Editing a nanobody against a Bacillaceae tRNA methyltransferase

The target is a tRNA methyltransferase from Bacillaceae, possibly a single domain of it: MKLFETIINMKLNRITTSELLSFSRQQGITLSNTEADHIVALLKGKSVNIFEQTERAKLLVQIEKIIGSERAKHIEQLFYSLTGN

The starting binder is a nanobody, numbered sequentially along its chain: QVQLQESGGGLVQAGESLRLSCAASGGVTRNWPMGWFRQAPGKEREFVASIYELINLTYAMDFVKGRFTISRDNSKNTLYLQMNSLKPEDTAVYYCAAVRLYLRGSEFVEEYYWGQGTQVTVSS

Modelled complex:
């Protein structure tokens, strides 16, 4: 059963800039409005499956180009924290 | 070991409210998504609502949206479902679930742990 993967992917597919800014602040990741707009453009309406390894890696490369490697690494670490590790 | 104990079910009339509780123990942390499912007689268990507090994400199915509110109290490790404007079609056994997400190789796995269920009966 992949209910939570589906819910998370659906949330990302409908994500807004204000939601991303709010979430990033909660996670300790500072984004400018422009950076958040660009990341939202990679997600909203794109039906990305972040739980598929190739799609996730491609997305992270694109995010790194927007916000730099340190903040992209923090996003990657957040994703793996979902594993309950 | 993971234990989930539901309470708060009962017999109510249509239009009334109930609040379900689910006390979690045995290693369930805020990293674990939690949710409510229900099973009416002769039907498959169906998802109702969930909360994933780590990422501040709540989600509820359309058939309960606006009537049911899911919440979680981390200090008590307890999940709640506030059910308002109850209808006879809400009659079911309600199950609490806690979910461990983990990697097995390159595949994410959702491992479900279930409570025993609490009966909700809504009479017209």
């Amino acid at each position: 059963m992949k209910l939570f993967e589906t819910i998370i992917n659906m949330k990302l597919n409908r994500i807004t800039t204000s939601e991303l800014l709010s979430f990033s602040r909660q996670q300790g990741i500072t984004l400018s409005n422009t950076e958040a707009d660009h990341i939202v453009a990679l997600l909203k309406g794109k039906s990305v499956n972040i739980f598929e390894q190739t799609e996730r890696a491609k997305l992270l490369v694109q995010i790194e180009k927007i916000i730099g490697s340190e903040r992209a690494k923090h996003i990657e670490q957040l994703f793996y924290s979902l594993t309950g590790n | 070991q993971v234990q989930l104990q539901e309470s708060g079910g009962g017999l109510v009339q249509a239009g009334e409210s109930l609040r379900l509780s689910c006390a979690a123990s045995g290693g369930v942390t805020r990293n674990w998504p939690m949710g409510w499912f229900r099973q009416a007689p002769g039907k498959e268990r169906e998802f109702v609502a969930s909360i994933y507090e780590l990422i501040n994400l709540t989600y509820a199915m359309d058939f309960v949206k606006g009537r049911f509110t899911i919440s979680r109290d981390n200090s008590k490790n307890t999940l709640y479902l506030q059910m308002n404007s109850l209808k006879p079609e809400d009659t079911a056994v309600y199950y609490c679930a806690a979910v461990r997400l983990y990697l097995r190789g390159s595949e994410f796995v959702e491992e479900y742990y279930w409570g025993q269920g609490t009966q909700v009966t809504v009479s017209s």

Every structure and every verdict on binding here comes from a computed prediction, not a measurement.

Q: Is the variant with binder Glu110 to Phe, in CDR3, predicted to be a stronger binder than its parent, the starting design?

A: No, it is predicted to be weaker. Glu110 lies against target residues Met1 to Phe4 and hydrogen-bonds to the backbone of Leu3, Phe4 and Glu5. A carboxylate suits the exposed backbone NH groups at the start of a helix. Phe packs against target Phe4, Glu5 and Phe51 but cannot make those bonds, which probably outweighs the contacts gained elsewhere. The parent stays.

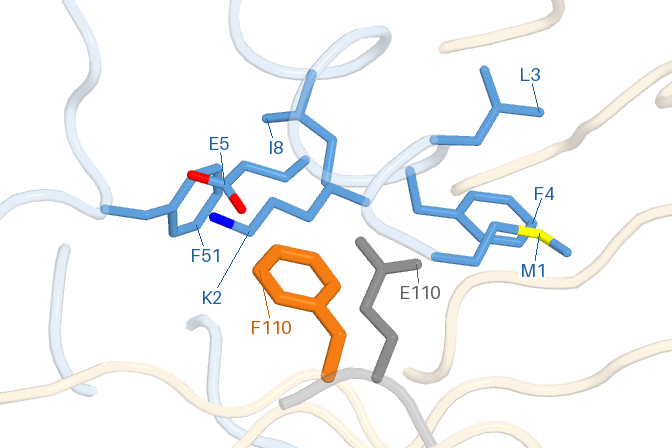
Glu110 to Phe beside target Met1 to Glu5 and Phe51, with the old side chain gray, the new one orange and target residues blue. The close-ups each come from a single predicted structure, whose polar contacts are dashed; the text follows the consensus of the predictions, so the two can differ.

Q: Is the design with Phe108 to Tyr, in CDR3, expected to bind less or more avidly than the parent?

A: More avidly, in the prediction. Phe108 touches target Phe51, Phe79 and Thr83. Tyr gives up Phe79 but adds packing against Lys2 and Glu5, and its backbone hydrogen-bonds to Lys2. A ring with a polar tip plausibly suits this border between greasy and charged surface, though neighboring contacts also shift. This design becomes the parent.

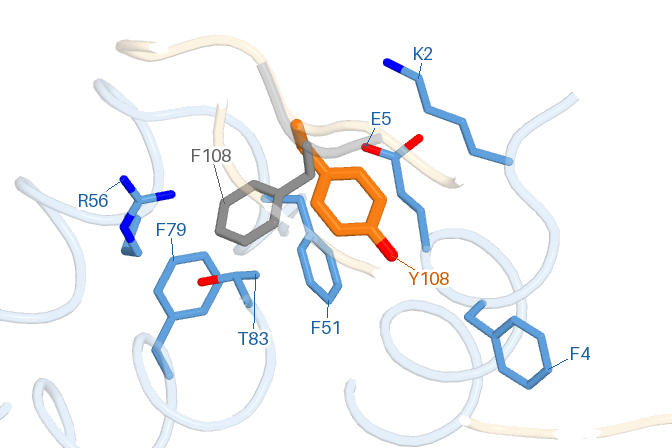
Phe108 to Tyr among target Lys2, Glu5, Phe51, Phe79 and Thr83.

Q: Does Leu103 to Tyr, in CDR3, raise, lower or preserve predicted binding?

A: It raises predicted binding. Leu103 offers only packing, against target Tyr80 and Thr83. Tyr lies against Phe79 and Thr83, hydrogen-bonds to Arg56 and the backbone of Phe51, and reaches Asn85 with a bond from its own backbone. Combining a ring with polar bonds is the likely advantage, even though binder Tyr108 loses its Lys2 hydrogen bond and its Thr83 contact. The edit is carried forward.

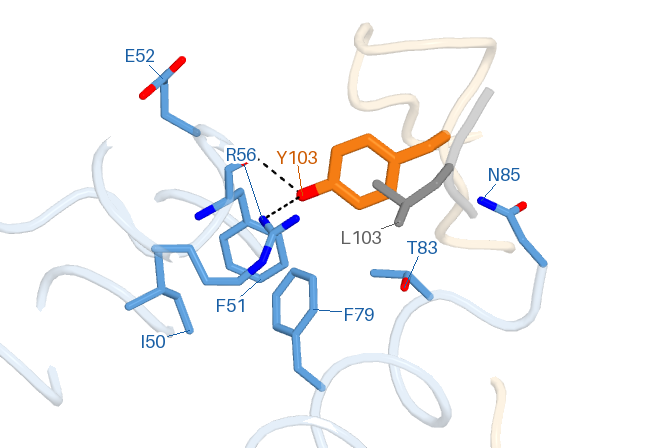
Leu103 to Tyr with target Phe51, Arg56, Phe79, Thr83 and Asn85.

Q: Does Asn31 to Ser, in CDR1, confer improved recognition of the target in the model?

A: No, modelled recognition is about the same. Both small polar side chains merely graze target Ser81 and Leu82, so there seems little to gain or lose in this parent. Asn31 is retained.

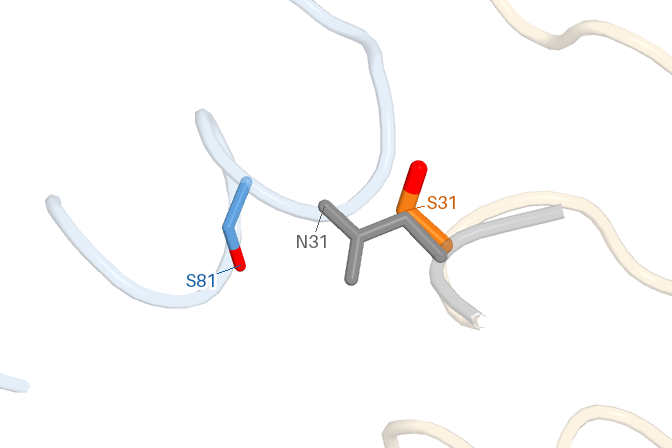
Asn31 to Ser near target Ser81.

Q: Is the variant with Ser106 to Thr, in CDR3, a stronger binder by prediction?

A: No, it is predicted to bind about as well. Ser106 only brushes target Gln53, and the extra methyl group of Thr finds nothing more. A hydrogen bond from binder Asn56 to target Gln26 disappears without evident cost. The parent is unchanged.

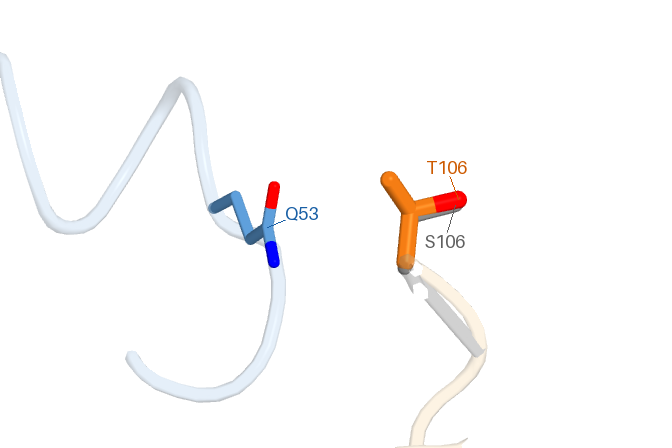
Ser106 to Thr near target Gln53.

Q: Would the design with Pro33 to Val, in CDR1, be expected to bind less or more avidly than the parent?

A: The prediction is less avidly. Pro and Val both rest against target Phe4, so the local contact does not explain the drop. Elsewhere, binder Ile55 leaves target Ile8 and binder Asn56 loses its bond to Gln26. The rigid proline may help hold the loops in shape. Pro33 stays.

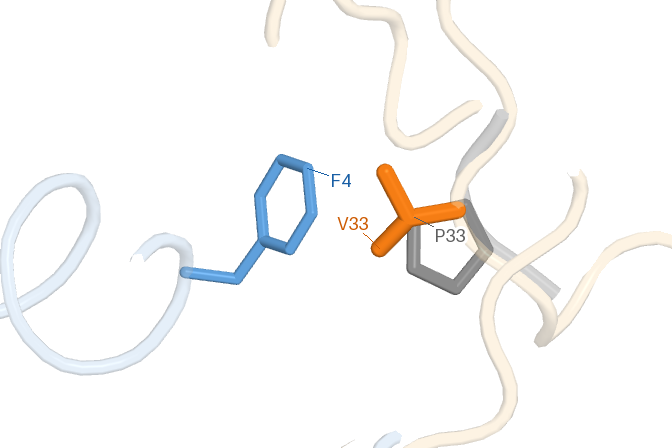
Pro33 to Val against target Phe4.

Q: Does Tyr59 to Phe, in CDR2, raise, lower or preserve computed binding?

A: It roughly preserves computed binding. Either ring covers target Ile7 and Met10, nonpolar side chains on a helix. This suggests that the ring does the work and the hydroxyl is dispensable. The parent keeps Tyr59.

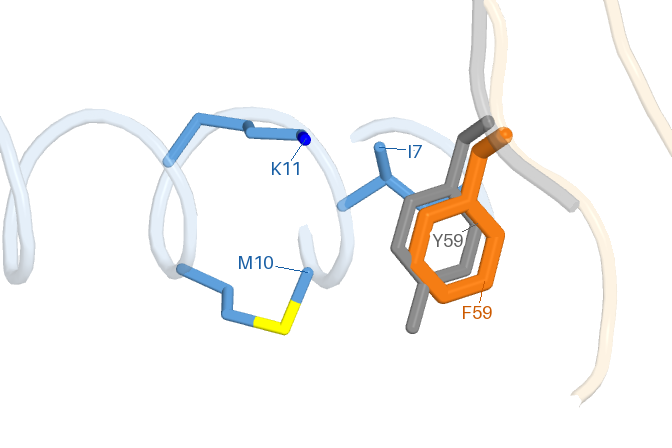
Tyr59 to Phe beside target Ile7, Met10 and Lys11.

Q: Is Ser106 to Ala predicted to improve recognition of the target?

A: No, predicted recognition is essentially unaffected. Ala, like Ser and Thr, sits at the very edge of contact with target Gln53. This CDR3 position appears indifferent to the choice among small side chains, and the edit is not kept.

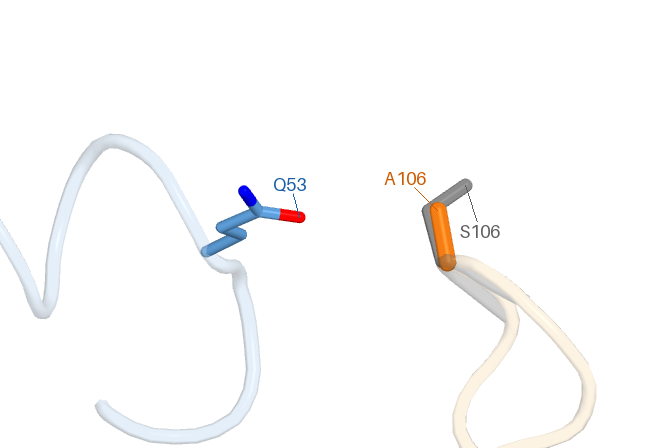
Ser106 to Ala near target Gln53.

Q: Is the variant with Tyr108 to Asp modelled as a stronger binder?

A: No, it is modelled as far weaker. Tyr108 spans target Lys2, Glu5 and Phe51. Asp gains a salt bridge and a backbone hydrogen bond with Lys2, but it loses Phe51 and puts a negative charge close to Glu5. Binder Leu54 also comes off target Leu82. An exposed salt bridge is apparently poor payment for lost aromatic packing and added repulsion. Tyr108 stays.

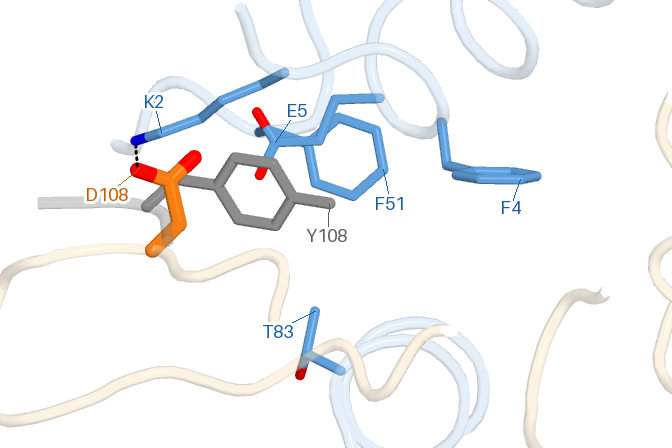
Tyr108 to Asp with target Lys2, Glu5 and Phe51.

Q: With Tyr52 to Leu, in CDR2, is the design predicted to bind less or more avidly than the parent?

A: It is predicted to bind more avidly. Tyr52 packs against target Ile8 and Leu82 and hydrogen-bonds to the Leu82 backbone. Leu gives up Leu82 and settles against Phe4 and Ile8. Around it, binder Leu54 and Ile55 reach target Leu78, though Ile55 leaves Leu82, and binder Asn31 bonds to the backbone of target Ser81. The smaller side chain may let the loops fit this hydrophobic patch more closely. This design is the new parent.

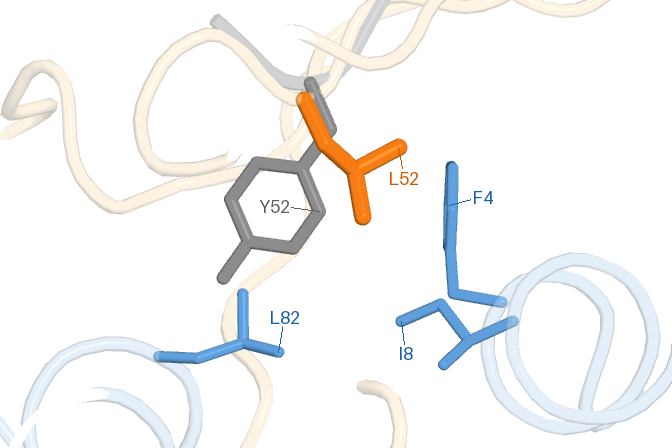
Tyr52 to Leu among target Phe4, Ile8 and Leu82.

Q: Does Tyr112 to Ser, in CDR3, raise, lower or preserve binding in the prediction?

A: It lowers predicted binding sharply. Tyr112 has only glancing contact with target Met1, Leu3 and Phe4, and Ser only with Leu3, which hardly accounts for so large an effect. The wider interface shifts, with binder Phe47 leaving target Leu3, binder Leu52 leaving Ile8 and binder Asn31 losing its Ser81 bond, while other contacts form. The ring may support the conformation of CDR3. The parent stands.

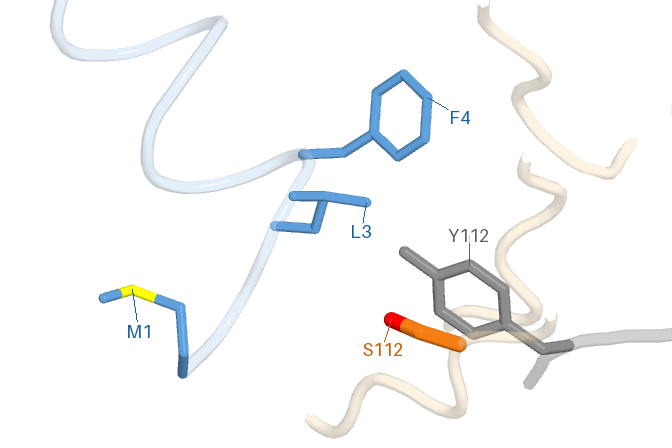
Tyr112 to Ser near target Met1, Leu3 and Phe4.

Q: Does Leu101 to Phe, in CDR3, confer better modelled recognition of the target?

A: No, modelled recognition is much worse. Leu101 nestles among target Phe4, Leu82 and Thr83. Phe keeps these and adds Ile8 and Phe51, while binder Asn31 loses its bond to target Ser81. The added contacts do not explain the result, but a bulkier, stiffer side chain may crowd a space that Leu already fills. Leu101 is retained.

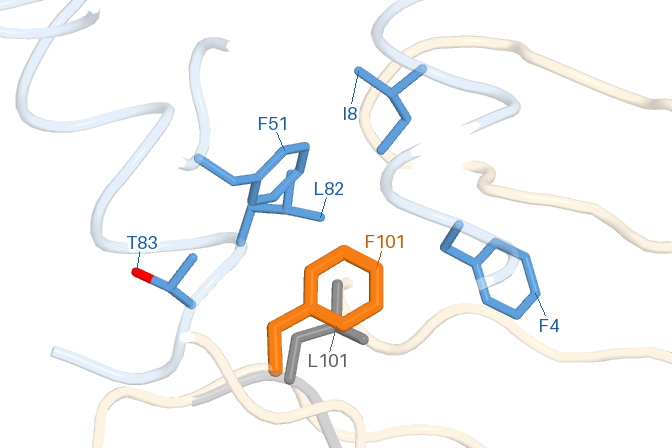
Leu101 to Phe among target Phe4, Ile8, Phe51, Leu82 and Thr83.

Q: Is the variant with Glu110 to Phe, now made on the current parent, predicted to be a stronger binder?

A: No, it is predicted to be far weaker. Phe again trades the hydrogen bonds to the backbone of target Leu3, Phe4 and Glu5 for packing against Phe4, Glu5 and Phe51. Binder Asn31, Phe47 and Leu52 also lose contacts, although others gain some. Seeing the same trade on two parents suggests that the backbone bonds matter more than added nonpolar surface. The edit is dropped.

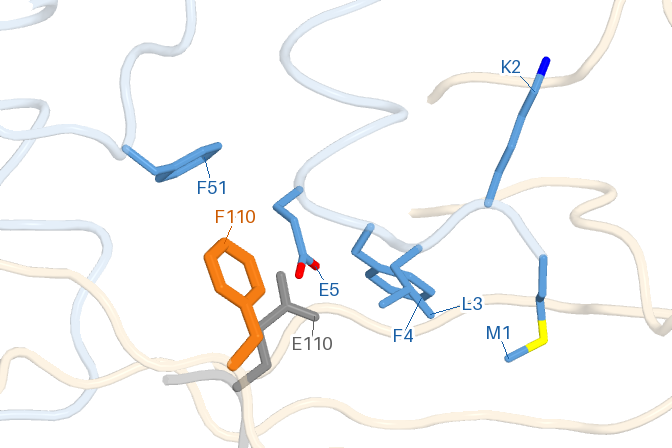
Glu110 to Phe beside target Lys2, Leu3, Phe4, Glu5 and Phe51.

Q: Is the design with Tyr103 to Arg expected to bind less or more avidly than the parent?

A: Less avidly, by prediction. Arg finds a hydrogen bond to target Gln53 but surrenders the tyrosine's bonds to Phe51 and Arg56 and its packing against Phe79 and Thr83. It also brings a positive charge near target Arg56. Tyr probably outdoes both Leu and Arg because it packs and bonds without charge repulsion. Tyr103 stays.

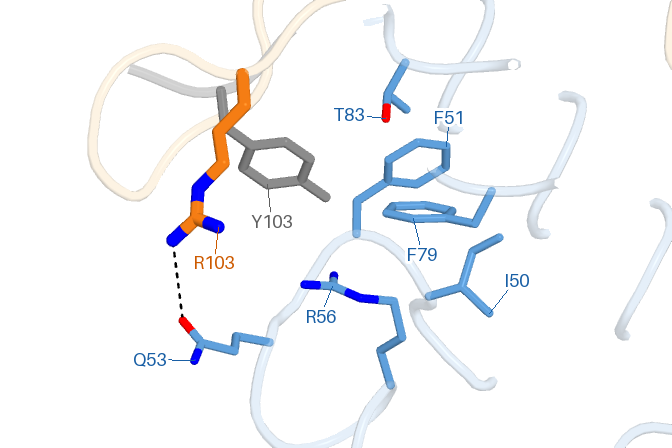
Tyr103 to Arg with target Phe51, Gln53, Arg56, Phe79 and Thr83.

Q: Does Tyr108 to Leu raise, lower or preserve predicted binding?

A: It lowers predicted binding. Leu keeps target Glu5 and Phe51 and picks up Thr83, but no longer lies against Lys2, even as binder Glu107 forms a salt bridge there. Of Phe, Tyr, Asp and Leu, only Tyr packs against both Lys2 and Phe51, which may be why it is preferred. The parent is unchanged.

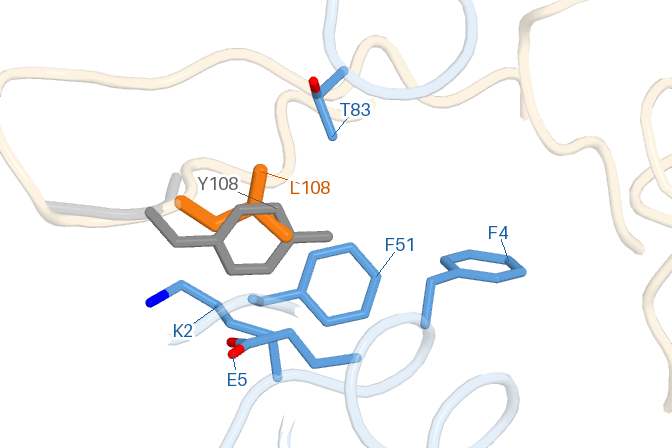
Tyr108 to Leu among target Lys2, Glu5, Phe51 and Thr83.

Q: Does Tyr102 to Phe, in CDR3, improve computed recognition of the target?

A: No, computed recognition stays about level. Either ring just skims target Thr83, so the hydroxyl seems to add little at the interface. The parent keeps Tyr102.

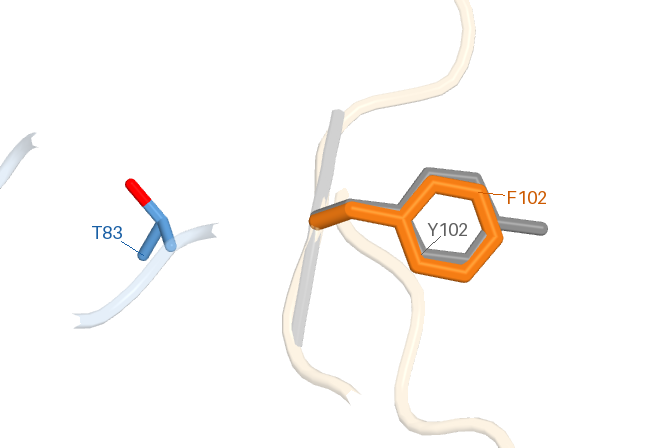
Tyr102 to Phe near target Thr83.

Q: Is the variant with Glu110 to Tyr expected to be a stronger binder?

A: No, it is expected to be far weaker. The model cannot place this design on the target with confidence, so its contacts are unknown. Presumably a hydroxyl on a bulky ring cannot stand in for the carboxylate at the backbone of target Leu3, Phe4 and Glu5. Glu110 stays.

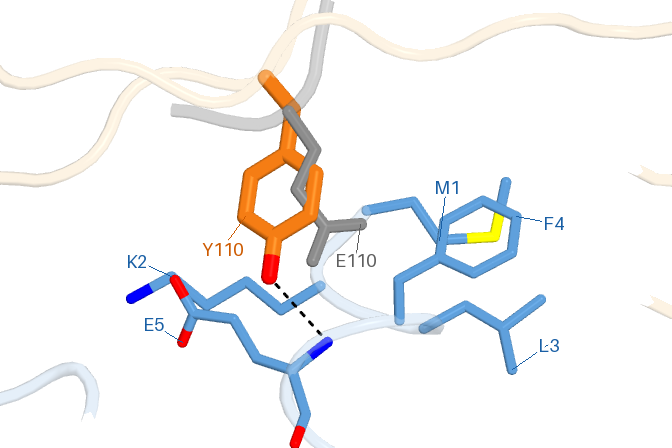
Glu110 to Tyr with target residues Met1 to Glu5.

Q: Is the design with Glu110 to Thr predicted to bind less or more avidly than the parent?

A: Far less avidly, in the prediction, and again no reliable bound structure emerges. Thr is small, so bulk alone is unlikely to explain the results at this position. Phe, Tyr and Thr all lack the flexible reach and negative charge that Glu brings to the start of the target helix. The parent stands.

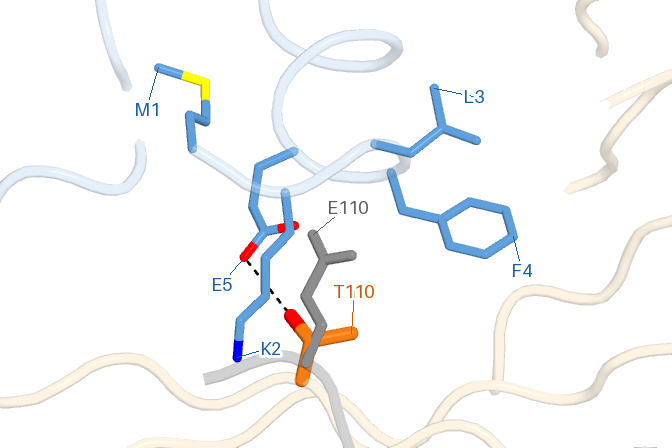
Glu110 to Thr with target residues Met1 to Glu5.

The best design overall carries Tyr52 to Leu, Leu103 to Tyr and Phe108 to Tyr. It is predicted to bind far better than the starting design, with a confidently modelled interface.

Its sequence is: QVQLQESGGGLVQAGESLRLSCAASGGVTRNWPMGWFRQAPGKEREFVASILELINLTYAMDFVKGRFTISRDNSKNTLYLQMNSLKPEDTAVYYCAAVRLYYRGSEYVEEYYWGQGTQVTVSS

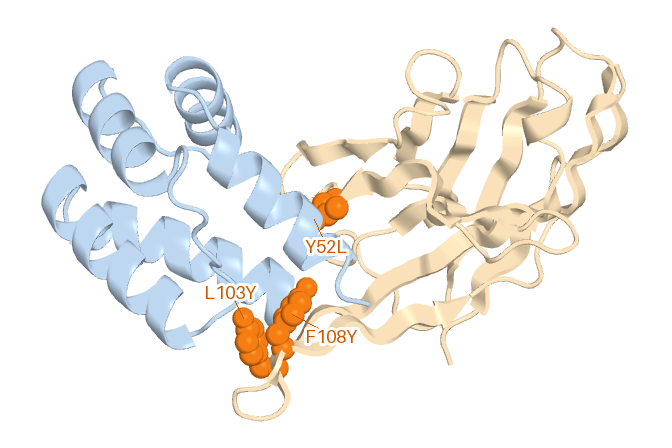
The whole final complex, with the target pale blue, the binder pale orange and the side chains that differ from the start as orange spheres.

The predictions favor a binder that covers the target's hydrophobic helical surface with well-fitted nonpolar side chains. Target Phe4 is central, met by binder Pro33, Ser50, Leu52, Val99 and Leu101, with Leu preferred over the aromatic tried at both 52 and 101. Binder Leu54 and Ile55 extend the cover toward target Leu78 and Phe23, binder Phe47 meets Leu3 and Ile7, and either Tyr or Phe at 59 serves for Ile7 and Met10.

At the polar margins, the predictions favor Glu at binder 110 for the backbone of target Leu3 to Glu5, Tyr at 108 to span Lys2 and Phe51, and Tyr at 103 to pack against Phe79 while bonding to Arg56 and the Phe51 backbone. They tolerate the conservative edits tried at 31, 102 and 106. They weigh against replacing Glu110, enlarging Leu101, placing Asp at 108 near target Glu5 or Arg at 103 near target Arg56, and giving up Pro33 or Tyr112, which seem to matter more than their direct contacts suggest.